Interviewer: The target is the sulfur carrier protein ThiS: MESQPEHTVWVNGTATSSGPGMSVAELVREMSDRQTGIAVAVNQSVLTRDEWAATILTAGDRVEIVGAVQGG

The starting nanobody, numbered sequentially along its chain, is: QVQLQESGGGLVQAGGSLRLSCAVSGSTFGIIEMDWYRQAPGKQRELVASLFIGGDTEYADSVKGRFTITRDNAKNTVYLQMNSLKPEDTAVYYCHAAQVELGPRLSLYEYWGQGTQVTVSS

Predicted structure:
Amino acid sequence: MESQPEHTVWVNGTATSSGPGMSVAELVREMSDRQTGIAVAVNQSVLTRDEWAATILTAGDRVEIVGAVQGG
Amino acid sequence: QVQLQESGGGLVQAGGSLRLSCAVSGSTFGIIEMDWYRQAPGKQRELVASLFIGGDTEYADSVKGRFTITRDNAKNTVYLQMNSLKPEDTAVYYCHAAQVELGPRLSLYEYWGQGTQVTVSS
């Protein structure tokens, strides 16, 4: 396993740096400005919308975000 | 596959009410949200209301307090109750669903109904 910077997570297979205490909701906000048509799974568990804010990213987490992800 | 069928549109006078229905059929496991969109002639389709798995709802500012999205799980039907209708609400209303499948990777599929016309006369 490669050594990762503090709070490095995997987003859609890509190593991504996150600040301490970053929530899934904050990550989604950085990746998309859409209100609907977005799904998130963390470590193979699909999150409901209320879980986005309650789920804090931990180093090594595997996050999948699909749907209306912002291009650009 | 998921099929969505809207009904309940029509002509109504300003100040009136209308309830739209969206019947959901097919392989409905994994649906995580149901939405209503609308599109007036010459305008972009816009989000009106959303209902998320877990019960959270969201509304466009232009319809807050007047429109309510609900679901009847027994009938697999989502409703849009529209009160205090205005001529500006005239549009084709579309039901939309997002469905997930968790295989080796997370997948998301979107479905649209055919639309139902709502016309609000002044």
């Amino acid at each position: 396993m490669e050594s990762q910077p503090e709070h490095t997570v995997w987003v859609n297979g890509t190593a991504t740096s996150s600040g301490p205490g970053m929530s899934v909701a904050e990550l989604v906000r950085e990746m998309s400005d859409r209100q609907t048509g977005i799904a998130v799974a963390v470590n193979q568990s699909v999150l409901t919308r209320d879980e986005w804010a309650a789920t804090i990213l931990t180093a090594g987490d595997r996050v999948e975000i699909v749907g209306a992800v912002q291009g650009g | 596959q998921v099929q969505l069928q809207e009904s309940g549109g029509g002509l109504v006078q300003a100040g009136g009410s209308l309830r739209l229905s969206c019947a959901v059929s097919g392989s409905t496991f994994g649906i995580i949200e149901m939405d209503w969109y609308r599109q007036a002639p010459g305008k972009q389709r816009e989000l009106v209301a959303s209902l998320f798995i877990g019960g959270d709802t969201e509304y466009a500012d232009s319809v807050k307090g007047r429109f309510t999205i609900t679901r009847d799980n027994a009938k697999n039907t989502v409703y849009l109750q529209m009160n205090s209708l205005k001529p500006e609400d005239t549009a084709v209303y579309y039901c939309h669903a997002a469905q997930v499948e968790l295989g080796p990777r997370l997948s998301l599929y979107e479905y649209w109904g055919q639309g139902t016309q709502v016309t609000v006369s002044s």

Designer: Every structure and every effect on binding here is a computer model's prediction, not a measurement.

Interviewer: What does I53H do in CDR2?

Designer: Predicted affinity stays about the same. Ile53 rests against the target's Thr48, while histidine only grazes it, so that packing seems to contribute little. Isoleucine stays.

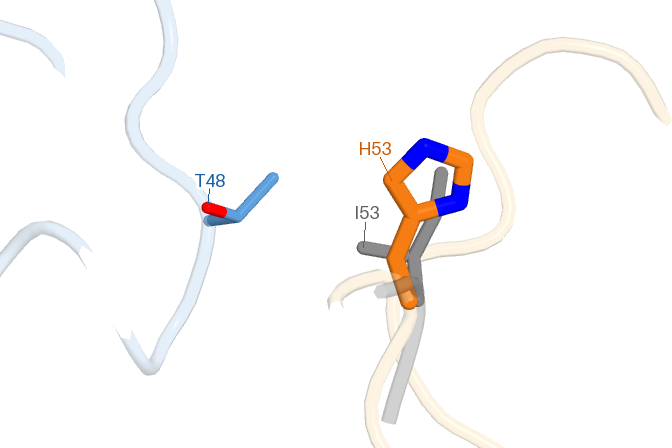
I53H beside Thr48, with the old side chain gray, the new one orange and target residues blue. Only one of the repeated predictions is pictured each time, with dashes for its possible hydrogen bonds; only those that persist from model to model count as bonds in the text.

Interviewer: And F52E, next door?

Designer: It ranks far worse. Phe52 lies against the target's Arg49, and with glutamate the nanobody cannot be placed reliably. An acid might look like a natural partner for arginine, but proximity alone does not make a salt bridge.

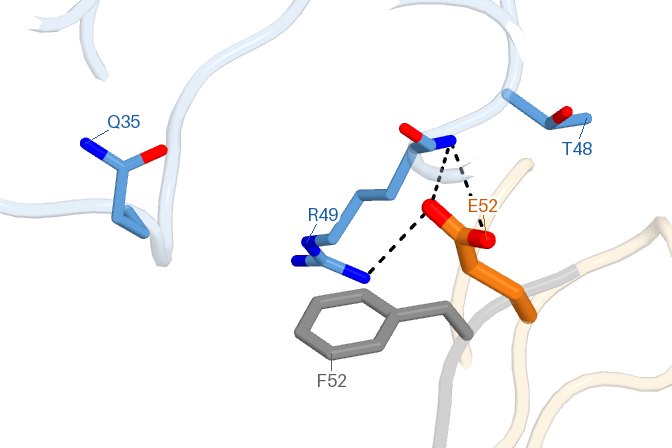
F52E with the target's Gln35, Thr48 and Arg49.

Interviewer: What about F52L?

Designer: Predicted affinity falls. Leucine still meets the target's Arg49 and reaches Asp50, but the pose shifts. The binder's Ser50 and Glu58 gain polar links to Arg49, and its Asp56 meets Asp50. Meanwhile, in CDR1, Ile32 leaves the target's Ala39, and Glu33 loses its hold on the target's Thr36 and Gly37 backbone. Those losses may outweigh the gains.

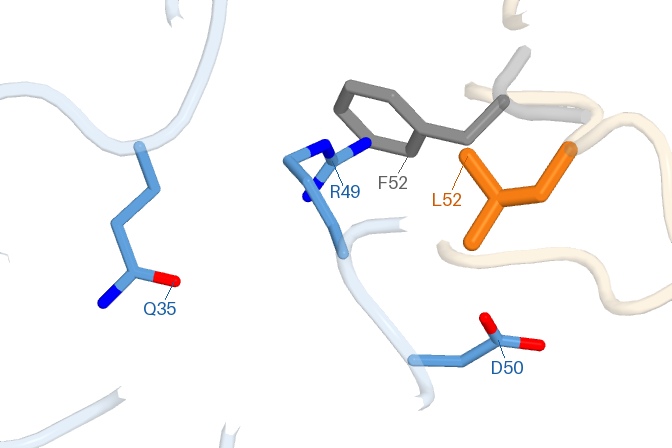
F52L with the target's Gln35, Arg49 and Asp50.

Interviewer: How does E110W fare in CDR3?

Designer: This variant is expected to be a much weaker binder. Glu110 forms a salt bridge with the target's Arg34, and tryptophan leaves no trustworthy pose. Either the lost charge or the added bulk could be responsible.

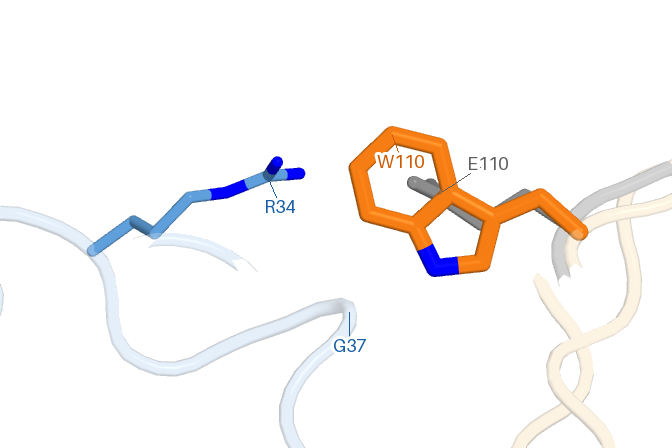
E110W with the target's Arg34 and Gly37.

Interviewer: What happens with F52G?

Designer: Predicted affinity rises, and this becomes the working design. Glycine hardly reaches the target's Arg49, but the binder's Ser50 now hydrogen-bonds to that arginine, while its Asp56 forms a salt bridge with it and contacts the target's Asp50. Removing the ring plausibly lets these polar partners close in, without the CDR1 losses seen with leucine.

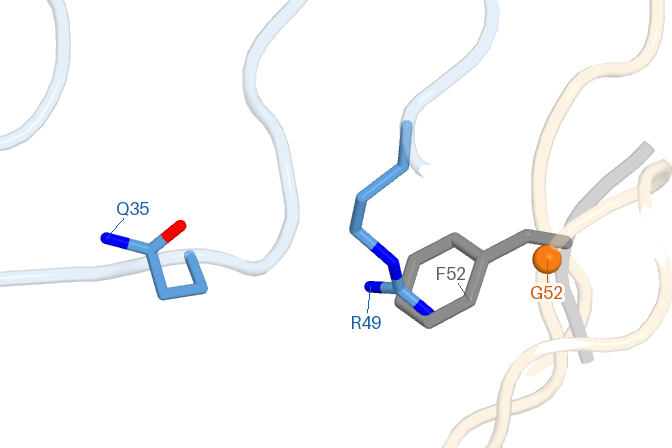
F52G with the target's Gln35 and Arg49.

Interviewer: On that background, what does L106I do?

Designer: It is predicted to impair binding severely. Leu106 in CDR3 nestles among the target's Ala39, Val40, Ala41, Glu64 and Val66, with a backbone hydrogen bond to Glu64. Isoleucine yields no dependable pose. It is similarly hydrophobic but branches closer to the backbone, which may spoil a close fit against these strands.

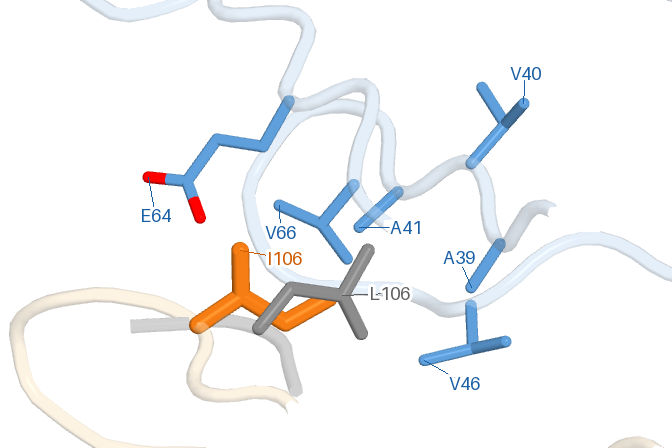
L106I with the target's Ala39, Val40, Ala41, Val46, Glu64 and Val66.

Interviewer: And V100A, also in CDR3?

Designer: It ranks better and joins F52G in the working design. Valine and alanine both just brush the target's Ala39 and Val46, so the contacts do not explain the gain.

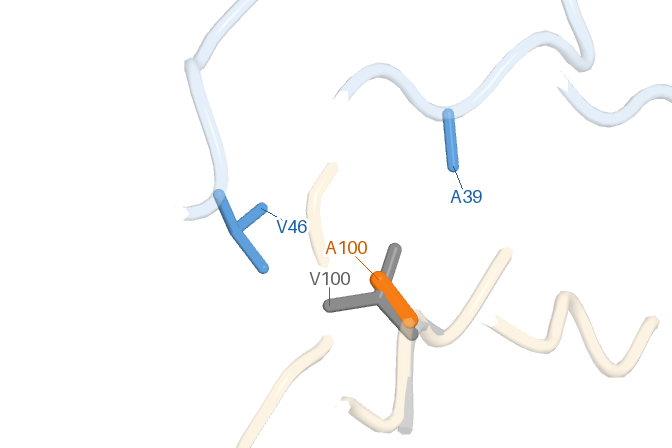
V100A with the target's Ala39 and Val46.

Interviewer: Back in CDR2, what about I53K?

Designer: The ranking hardly moves, so Ile53 stays. Lysine lies against the target's Thr48 as isoleucine does, probably using the hydrocarbon part of its side chain. Together with histidine, this suggests a tolerant position.

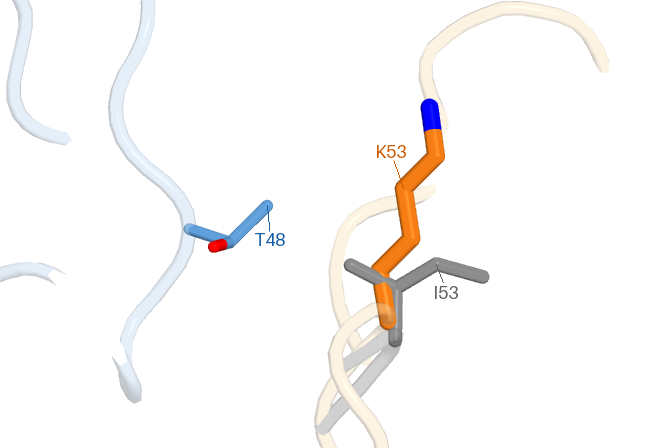
I53K with the target's Thr48.

Interviewer: What comes of L102I in CDR3?

Designer: Predicted binding is essentially unchanged, and leucine is kept. Both side chains sit against the target's Gln44 and Val46. The binder's Leu108 and Glu110 lose their respective contacts with the target's Gly67 and Ala68, apparently at little cost.

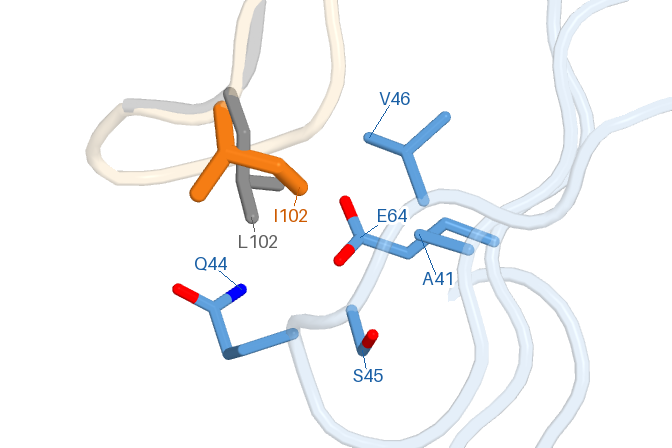
L102I with the target's Ala41, Gln44, Ser45, Val46 and Glu64.

Interviewer: What does G52A do?

Designer: It is expected to give a weaker binder, so glycine stays. Alanine restores packing against the target's Arg49, while the binder's Asp56 gains a backbone hydrogen bond to that arginine and escapes the like charge of the target's Asp50. These changes look favorable and do not account for the decline. Glycine's backbone flexibility may matter, since size alone would not put leucine below phenylalanine.

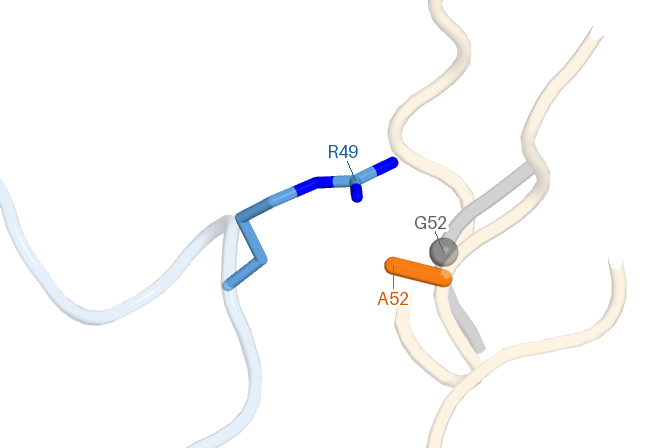
G52A with the target's Arg49.

Interviewer: How about E101Y in CDR3?

Designer: Predicted affinity falls sharply. Neither residue makes a lasting contact with the target. The binder's Leu108 and Glu110 let go of the target's Gly67 and Ala68, but that also happens with L102I without penalty. An effect on loop shape or charge is possible, though the contacts leave the cause open.

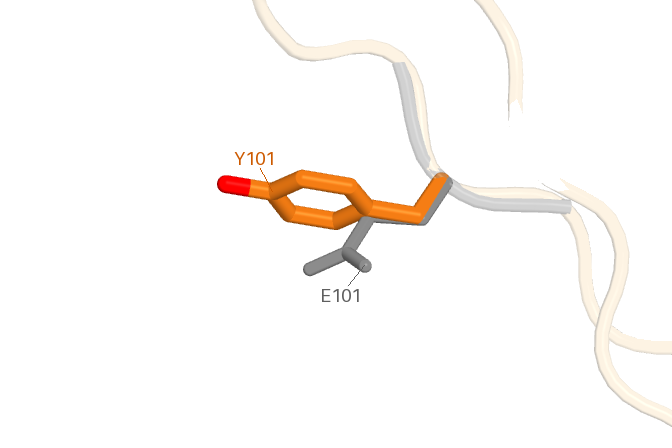
E101Y, with no target residue near enough to draw.

Interviewer: And L51F in CDR2?

Designer: It ranks about level with the working design and is not adopted. Either residue only skims the target's Arg49, so the ring seems to add nothing to the interface.

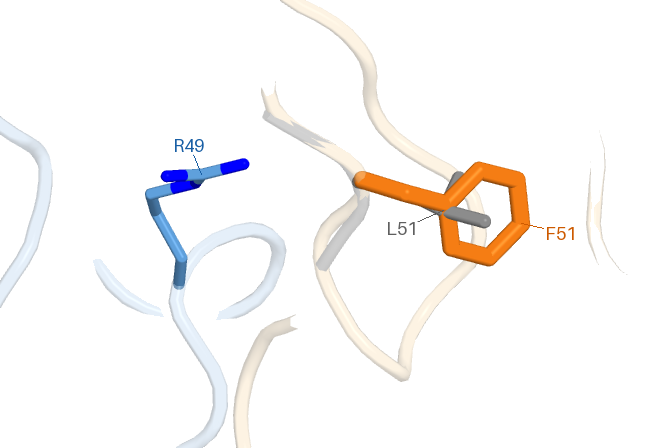
L51F with the target's Arg49.

Interviewer: What does F29S do in CDR1?

Designer: No real change in binding is predicted, and Phe29 remains. Neither side chain consistently touches the target, which may be why so large a change in size is tolerated.

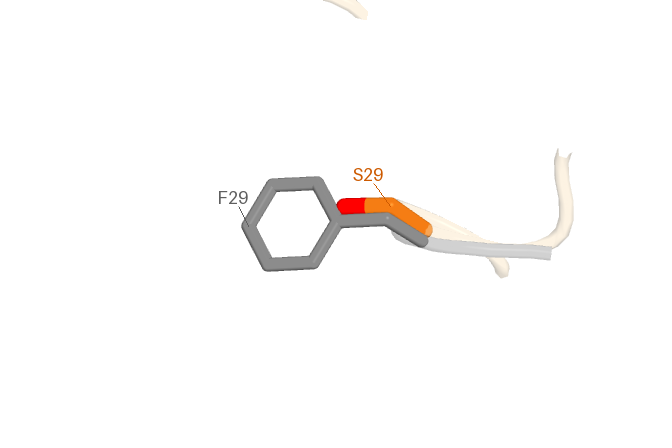
F29S, with no target residue close enough to show.

Interviewer: What about S107D in CDR3?

Designer: Predicted affinity holds steady, so serine is retained. Both residues have only glancing contact with the target's Val66. The binder's Glu110 loses contact with the target's Ala68, again suggesting that this contact is dispensable.

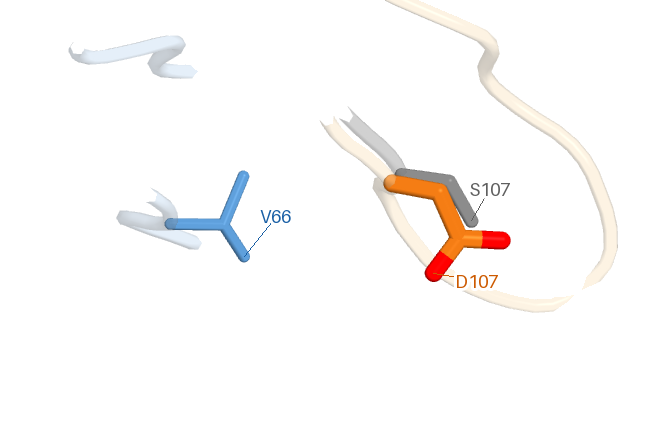
S107D with the target's Val66.

Interviewer: How does S50Q fare in CDR2?

Designer: This substitution ranks far worse. Ser50 hydrogen-bonds to the target's Arg49. Glutamine instead bonds to the backbone of the target's Gln35 and lies against Thr36 and Arg49, while the binder's Asp35 and Tyr37 pick up contacts with Thr36. The additions apparently cannot replace serine's hydrogen bond, or the longer side chain may crowd the arginine.

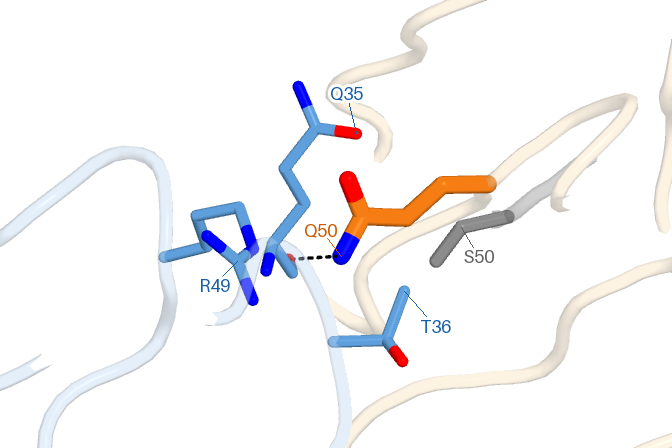
S50Q with the target's Gln35, Thr36 and Arg49.

Interviewer: And S50M?

Designer: It is predicted to impair binding, so Ser50 stays. Methionine presses against the target's Thr36 and Arg49, and the binder's Asp35, Tyr37 and Leu47 gain contacts along the target's Gln35 and Thr36. But Arg49 loses both the serine hydrogen bond and the salt bridge from the binder's Asp56. Both variants suggest that a short, polar side chain suits this spot.

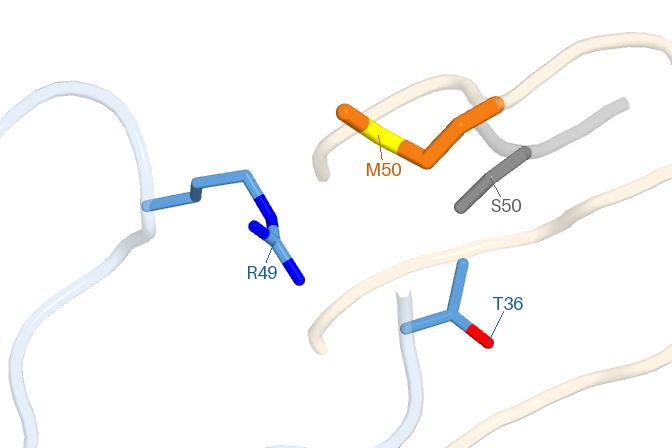
S50M with the target's Thr36 and Arg49.

Interviewer: What happens with L108Y in CDR3?

Designer: A weaker binder is expected, and leucine is kept. Leu108 covers the target's Gly37, Ala39, Gly67 and Ala68. Tyrosine adds a hydrogen bond to the Gly37 backbone and reaches Ile38 and Val66, but gives up Ala68. The contacts offer no clear cause, though the rigid ring may fit this surface less comfortably.

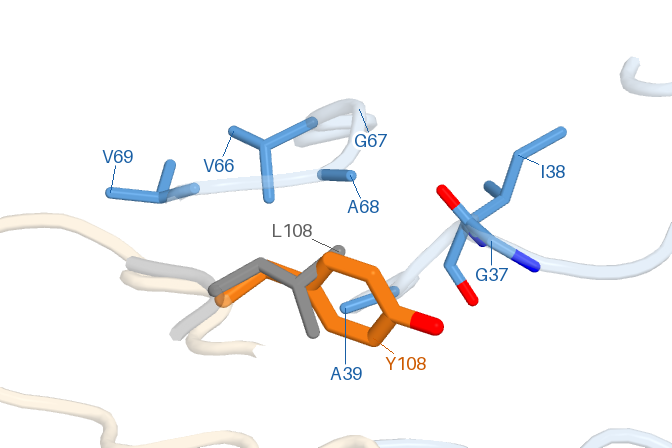
L108Y with the target's Gly37, Ile38, Ala39, Val66, Gly67, Ala68 and Val69.

Interviewer: And R105K in the same loop?

Designer: It makes little difference to predicted affinity, so arginine remains. Both side chains are positive, and both make only marginal contact with the target's Glu64.

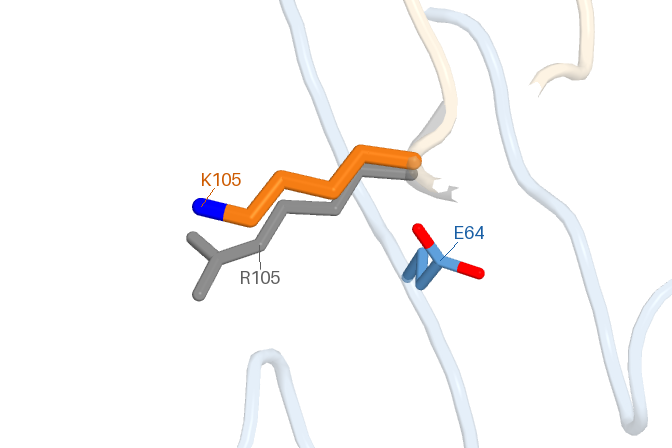
R105K with the target's Glu64.

Interviewer: Which design comes out best?

Designer: The one carrying F52G/V100A. It ranks far better than the start, with moderate confidence in its predicted interface. Its sequence is: QVQLQESGGGLVQAGGSLRLSCAVSGSTFGIIEMDWYRQAPGKQRELVASLGIGGDTEYADSVKGRFTITRDNAKNTVYLQMNSLKPEDTAVYYCHAAQAELGPRLSLYEYWGQGTQVTVSS

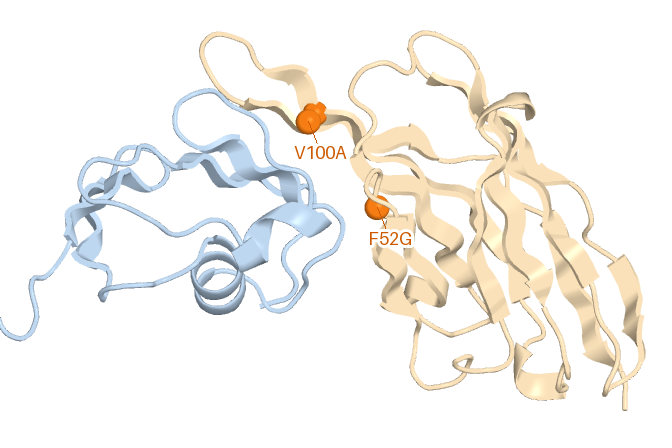
The final complex, with the target pale blue, the binder pale orange and the F52G/V100A positions as orange spheres.

Interviewer: What does this target want from a binder?

Designer: The predictions favor aliphatic CDR3 side chains against the target's strands and adjoining loops. The binder's Leu106 fits the patch around the target's Ala39 and Val66 and makes a backbone hydrogen bond to Glu64. Leucine also suits binder position 108, either leucine or isoleucine serves at 102, and alanine is preferred to valine at 100.

They also favor polar partners around the target's Arg49: acids at binder positions 33 and 56 and serine at 50, with glycine at 52 apparently making room. The CDR1 contacts from Ile32 and Glu33 look worth preserving, while binder positions 29, 51, 53, 105 and 107 tolerate the substitutions tried.

The predictions argue against isoleucine at 106, long side chains at 50, replacing glycine at 52, and the aromatic substitutions at 101, 108 and 110. Extra contacts alone are a poor guide here, since several variants gain them and still rank worse.